Target, bacterial nitrogen regulatory protein P-II: MTQLYRKKRIEIIVEAARARAIIEMIEAVGAKGYTIVPNVSGKGNRGIRDEAHLSDVFRNVMIIVVAAEEIVRRIVEQSQPLLENYAGIVVVSDVEVIRDEHF

Starting binder: SRKQAQKLFVYTIMNRGYKDIYSYLVKQGISEKNPKLVEFKKLLEKNEKLIKKMENGEGDFGELADQMFESFDKLEALEKELMKEVAEIRAQ

The two are predicted to dock like this:
Amino acid sequence: MTQLYRKKRIEIIVEAARARAIIEMIEAVGAKGYTIVPNVSGKGNRGIRDEAHLSDVFRNVMIIVVAAEEIVRRIVEQSQPLLENYAGIVVVSDVEVIRDEHF
Amino acid sequence: SRKQAQKLFVYTIMNRGYKDIYSYLVKQGISEKNPKLVEFKKLLEKNEKLIKKMENGEGDFGELADQMFESFDKLEALEKELMKEVAEIRAQ
């Protein structure tokens, strides 16, 4: 049986223009890496901008980090002020990975 | 380098995001001749040229990246001011 390692996966969906702030925070917390999924579409919740403009006009990105629980907890905490006035989604899940050295 | 390529990808994504914000502002009634929106557009065009230089390996990546950061800071500031103007239009 292949050995699996327990980690957390955090997904942050945010306007593309906000990506730098999130990525800089992820790096400052000590995450070893991140993945960006560009051109993420969806029907979002109301934010400072009206719902129609959020879902139809702005390109979103998904930023994915797989890391130890402590790192992901810090990302959750520090993302809150960065997303305070923007429509953003933060999702955390439990995952298992094959190679521990990447996370 | 791999780190430089990843950063360049982020800059490209961010500039596309600011292009979307430009389109939104126009759609909300901000004149394309508004001085702040004119400057916003100029910064987007400058960013495209900086991205091309980075893609082609022209010049110093660190200096170009510093110019990108400065440009994004200006775009963010202009966005905040222009969004206040959108709110004023909507309040009418």
């Amino acid at each position: 049986m292949t050995q699996l390692y327990r980690k957390k996966r955090i997904e942050i969906i945010v306007e593309a223009a906000r990506a730098r702030a999130i990525i800089e925070m992820i790096e400052a917390v000590g995450a070893k890496g991140y993945t960006i999924v560009p051109n993420v579409s969806g029907k979002g919740n109301r934010g400072i901008r009206d719902e129609a403009h959020l879902s139809d006009v702005f390109r979103n990105v998904m930023i994915i980090v797989v890391a130890a629980e402590e790192i992901v907890r810090r990302i959750v905490e520090q993302s809150q002020p960065l997303l305070e006035n923007y429509a953003g989604i933060v999702v955390v899940s439990d995952v298992e990975v094959i190679r521990d050295e990447h996370f | 380098s791999r780190k430089q390529a990843q950063k360049l990808f982020v800059y490209t994504i961010m500039n596309r995001g600011y292009k979307d914000i430009y389109s939104y502002l126009v759609k909300q009634g901000i004149s394309e001749k508004n001085p702040k929106l004119v400057e916003f557009k100029k910064l987007l065009e400058k960013n495209e040229k900086l991205i091309k230089k980075m893609e082609n390996g022209e010049g110093d990546f660190g200096e170009l990246a510093d110019q990108m950061f400065e440009s994004f800071d200006k775009l963010e500031a202009l966005e905040k001011e222009l969004m206040k103007e959108v709110a004023e239009i909507r309040a009418q």

All structures and binding effects described here were predicted by computation, not measured in a laboratory.

## Trial 1: Positions 21 and 24

The binder's Ile21 to Glu and Tyr24 to Arg replaced residues resting against target Phe58, with Tyr24 also reaching target Val57. The variant scored far below the starting design, which remained the baseline. No reliable binding pose emerged, probably because charged side chains suited this hydrophobic patch poorly.

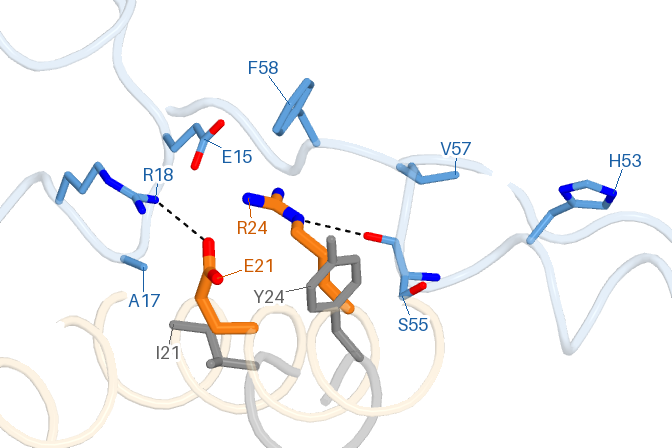
Tyr24 to Arg and Ile21 to Glu near target Val57 and Phe58, with old side chains gray, new ones orange and target residues blue. These views use one predicted model apiece and draw its polar contacts as dashes; the text goes by what most predictions agree on, which may be fewer bonds.

## Trial 2: Positions 17 and 72

Gly17 to Ile accompanied Phe72 to Ile. The glycine had grazed target Ala16 and Ala17, and the phenylalanine target Arg20. The pair scored far below the baseline and could not be placed with confidence. Position 17 may have lacked room for a branched side chain.

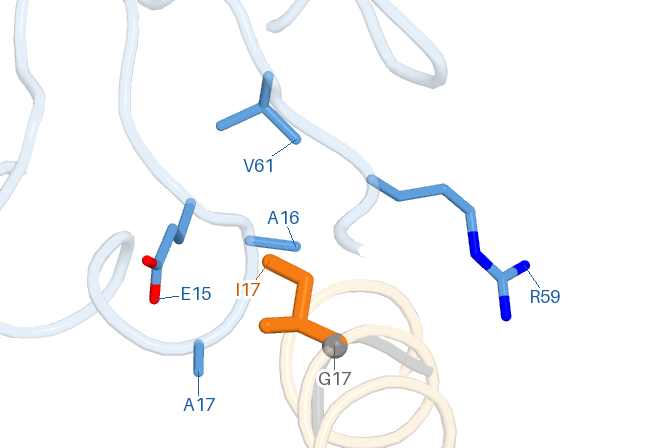
Gly17 to Ile, laid onto the baseline pose near target Ala16 and Ala17.

## Trial 3: Positions 16 and 69

Arg16 to Ser came with Phe69 to Asp. Arg16 had made a backbone hydrogen bond to target Arg59 while crowding its positive charge, and Phe69 had leaned on target Arg20. The modelled interaction got much stronger, and this variant became the baseline.

Ser16 kept the backbone bond, while Asp69 formed a salt bridge and a backbone hydrogen bond with target Arg20. Better charge matching at either site, or both, likely explained the gain.

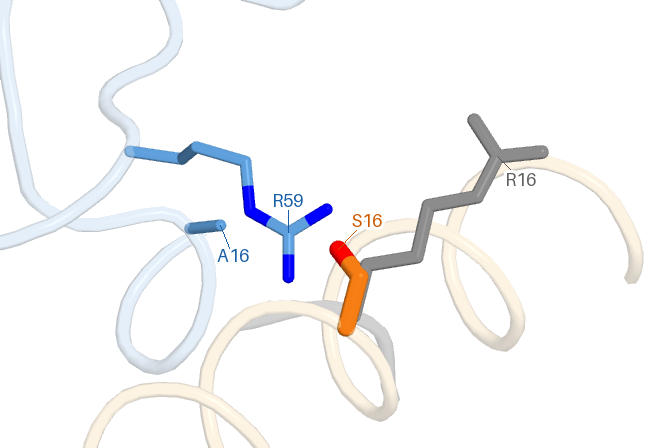
Arg16 to Ser beside target Ala16 and Arg59.

## Trial 4: Positions 13 and 90

The mutations were Ile13 to Leu and Arg90 to Lys. Ile13 had touched target Ala16 and Ile36, while Arg90 had salt-bridged target Asp50 and hydrogen-bonded to the target's Arg49 backbone. The variant scored about level with the baseline and was not kept. Leu13 met target Val61 instead, perhaps an even trade, and Lys90 only brushed Asp50, suggesting that the arginine's bonds mattered little.

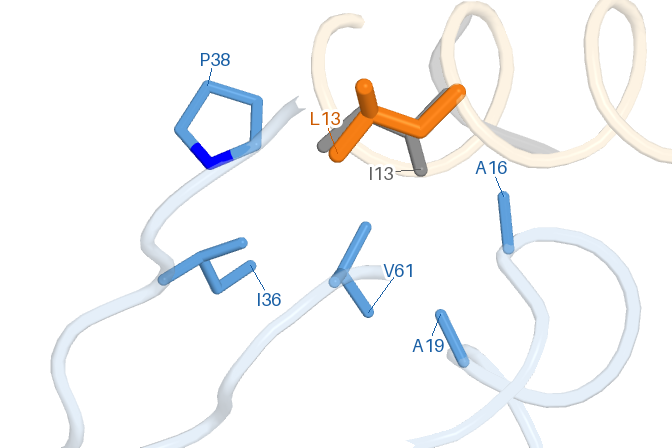
Ile13 to Leu among target Ala16, Ile36 and Val61.

## Trial 5: Positions 21 and 83

Ile21 to Phe and Met83 to Val changed residues touching target Phe58 and Arg49, respectively. The modelled interaction got weaker, so the baseline stood. Phe21 contacted target Val57 and Phe58, and Val83 target Leu54. However, binder Asp20 and Tyr24 lost Phe58, and Asp20 lost its bond to the target's Arg59 backbone. The larger ring may have displaced these neighbours.

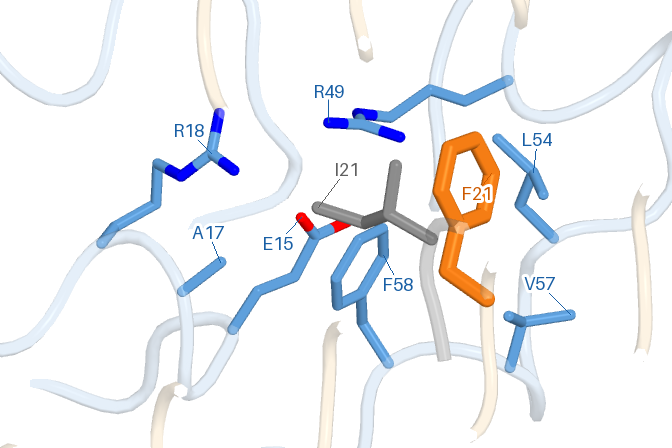
Ile21 to Phe near target Leu54, Val57 and Phe58.

## Trial 6: Positions 18 and 72

Tyr18 to Ile replaced a ring lying on target Ala17, and Phe72 to Tyr one skimming target Arg20. Together they scored far below the baseline. Tyr72 settled against Arg20, but Ile18 scarcely reached Ala17, and binder Asp69 lost its backbone bond to Arg20. Uncovering Ala17 plausibly contributed.

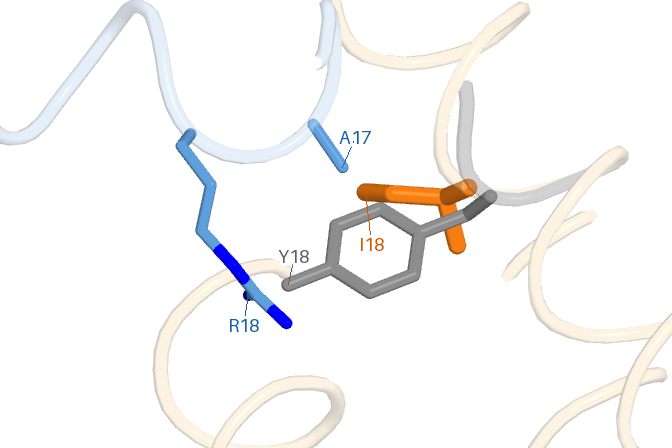
Tyr18 to Ile beside target Ala17 and Arg18.

## Trial 7: Positions 16 and 17

Ser16 to Asp altered the residue backbone-bonded to target Arg59, and Gly17 to Trp the one just reaching target Ala16 and Ala17. The modelled interaction got much weaker. Asp16 salt-bridged Arg59 and Trp17 packed broadly, but the pose shifted, and binder Ile13, Asp20 and Asp69 lost contacts. The tryptophan's bulk probably pushed the binder out of position.

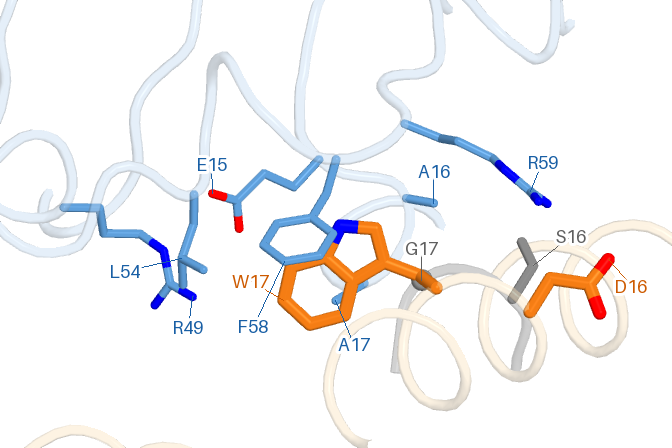
Gly17 to Trp and Ser16 to Asp near target Ala16, Ala17, Phe58 and Arg59.

## Trial 8: Positions 14 and 19

Met14 to Ser was paired with Lys19 to Gln. Met14 had lain against target Arg20, whereas Lys19 had no lasting target contact. This variant scored above the baseline and replaced it.

Ser14 hydrogen-bonded to the backbone of target Ala16 and Arg20, and binder Tyr11 and Phe72 closed onto Arg20, although Asp69 lost its backbone bond there. Gln19 remained unengaged, making a closer fit around serine the likelier explanation, though neither mutation was tested alone.

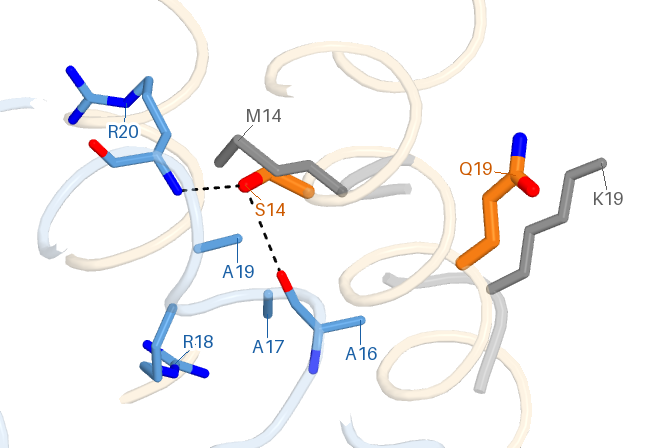
Met14 to Ser and Lys19 to Gln, with target Ala16 through Arg20.

## Trial 9: Positions 11 and 80

Tyr11 to Asp removed a ring resting on target Arg20, while Lys80 to Trp enlarged a residue brushing target Tyr86. The result scored far below the baseline, with no dependable pose. Aspartate can pair with arginine, but here it may have been a poor substitute for aromatic packing.

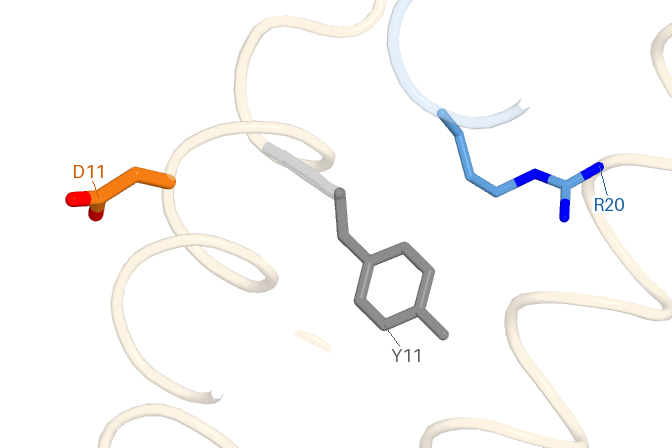
Tyr11 to Asp, overlaid on the baseline pose beside target Arg20.

## Trial 10: Positions 6 and 18

Gln6 to Leu and Tyr18 to Leu changed a marginal contact with target Tyr34 and a fuller one with target Ala17. The modelled interaction got weaker. Each leucine packed against the same partner, but binder Val10, Ile13 and Ser14 lost contacts with target Tyr34, Ile36 and Ala16, respectively. The binder's first helix may have sat less snugly.

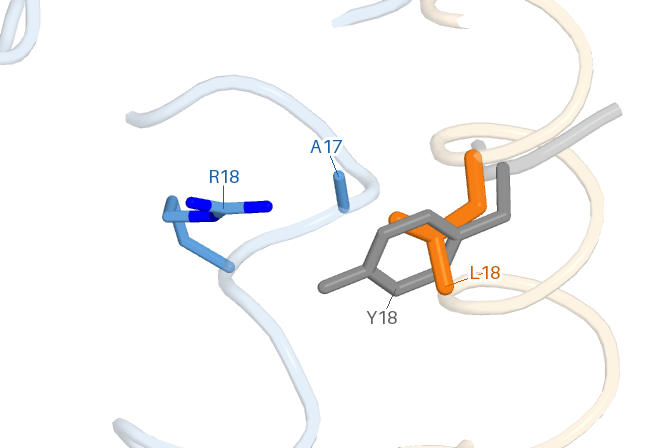
Tyr18 to Leu next to target Ala17 and Arg18.

## Trial 11: Positions 10 and 21

Val10 to Gly removed a side chain touching target Arg20, Ile23 and Tyr34, and Ile21 to Val shortened one on target Phe58. The variant scored far below the baseline, and its placement was uncertain. Lost hydrophobic packing and glycine's tendency to loosen helices were both plausible causes.

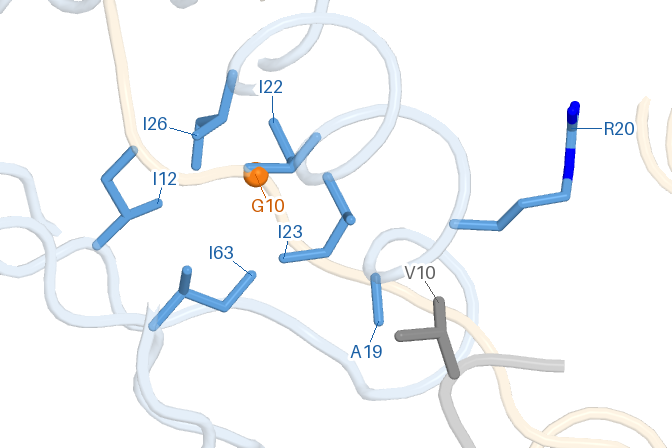
Val10 to Gly, laid onto the baseline pose near target Arg20 and Ile23.

## Trial 12: Positions 11 and 16

Tyr11 to Asp returned with Ser16 to Ile, altering the ring on target Arg20 and the residue backbone-bonded to target Arg59. The modelled interaction got much weaker, leaving no trustworthy pose. This second setback with Asp11 suggested that the tyrosine mattered, although each accompanying mutation could have contributed.

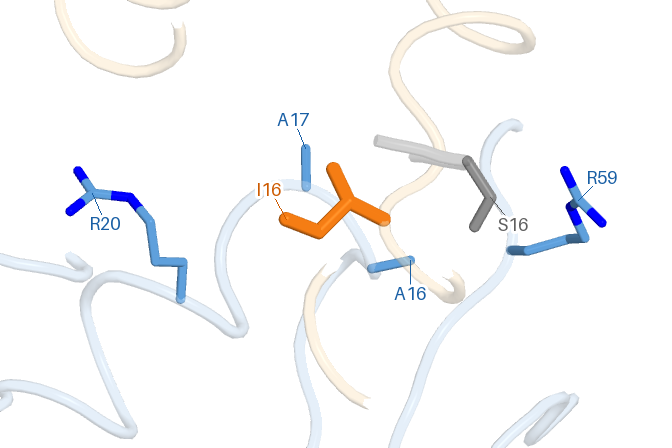
Ser16 to Ile, overlaid on the baseline pose near target Ala16 and Arg59.

## Trial 13: Positions 17 and 83

Gly17 to Trp joined Met83 to Phe. Both original residues made only light contact, Gly17 with target Ala16 and Ala17, and Met83 with target Arg49 and Phe58. The pair scored far below the baseline. No convincing pose formed, again consistent with too little space at position 17.

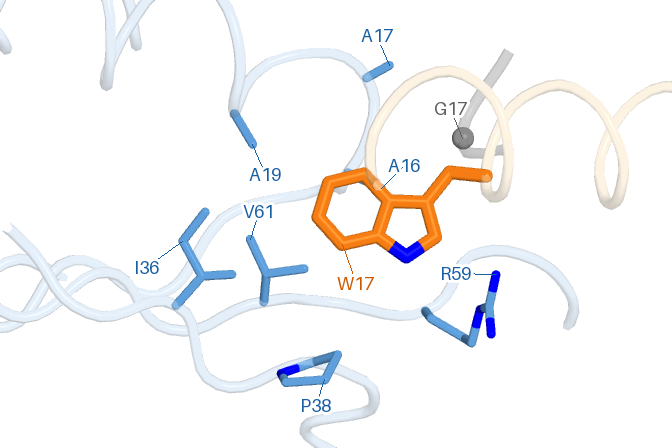
Gly17 to Trp near target Ala16, Ala17 and Arg59.

## Trial 14: Positions 21 and 76

Ile21 to Phe changed a contact with target Phe58, and Glu76 to Tyr replaced a hydrogen-bond partner of target Tyr86. The variant scored below the baseline. Phe21 touched target Arg49 and Phe58, and Tyr76 lay against target Arg18 and Tyr86. Binder Glu79 exchanged its Arg18 salt bridge for a hydrogen bond to Tyr86, possibly a poor trade.

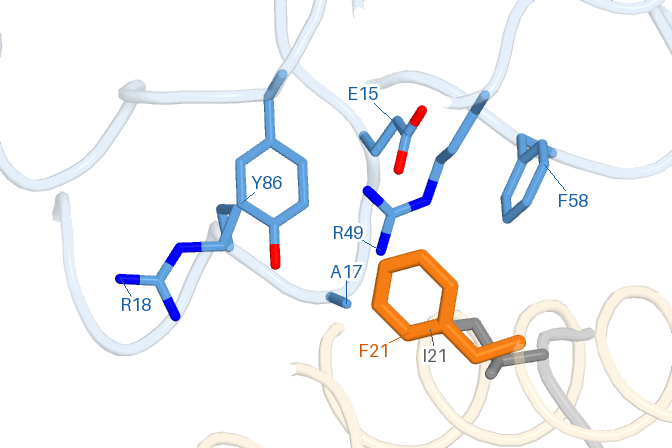
Ile21 to Phe among target Arg18, Arg49 and Phe58.

## Trial 15: Positions 18 and 24

Tyr18 to Glu replaced the ring on target Ala17, and Tyr24 to Trp the ring on target Val57 and Phe58. The modelled interaction got much weaker, and the binder's position was unresolved. Charge against a nonpolar residue, or excess bulk at the target loop, could have been responsible.

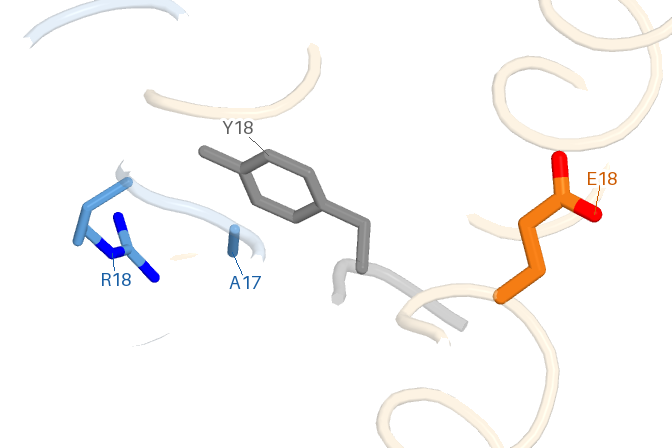
Tyr18 to Glu, laid onto the baseline pose beside target Ala17 and Arg18.

## Trial 16: Positions 20 and 76

Asp20 to Pro came with Glu76 to Gly. Asp20 had touched target Phe58 and held target Arg59 by a salt bridge and a hydrogen bond to its backbone, while Glu76 had bonded to target Tyr86. The variant scored far below the baseline and lacked a reliable pose. Both mutations removed polar groups and probably destabilized their helices.

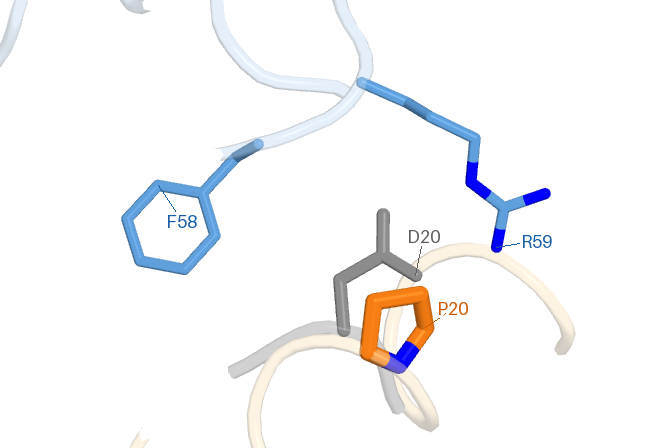
Asp20 to Pro, overlaid on the baseline pose near target Phe58 and Arg59.

## The design and the target's preferences

The best design came from trial 8 and scored far above the start, carrying Met14 to Ser, Arg16 to Ser, Lys19 to Gln and Phe69 to Asp.

Its sequence: SRKQAQKLFVYTISNSGYQDIYSYLVKQGISEKNPKLVEFKKLLEKNEKLIKKMENGEGDFGELADQMDESFDKLEALEKELMKEVAEIRAQ

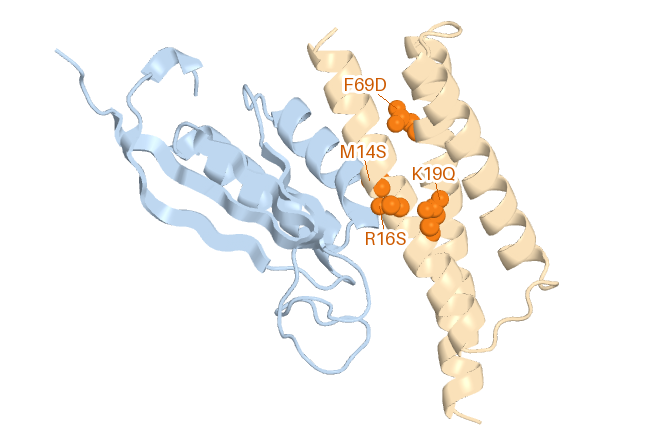
The final complex, with the target pale blue, the binder pale orange and side chains that differ from the start as orange spheres.

Because mutations came in pairs, preferences at single positions remained inferences. Along the binder's first helix, the predictions favored hydrophobic packing: Phe9, Val10 and Ile13 across target Ile23, Tyr34 and Ile36, Tyr18 on target Ala17, and Ile21 and Tyr24 on target Phe58. Between these, they favored small residues, with Ser14 and Ser16 making backbone-mediated hydrogen bonds and Gly17 leaving room for the target helix.

The favored design met the target's arginines with acids: binder Asp20 at Arg59, Asp69 and Asp73 at Arg20, and Glu79 at Arg18 and Arg49. Binder Tyr11 and Phe72 added aromatic packing on Arg20. The predictions disfavored variants with positive charge at binder position 16, bulk at 17, phenylalanine at 21, charges at 11, 18, 21 or 24, or glycine or proline replacing helical contact residues.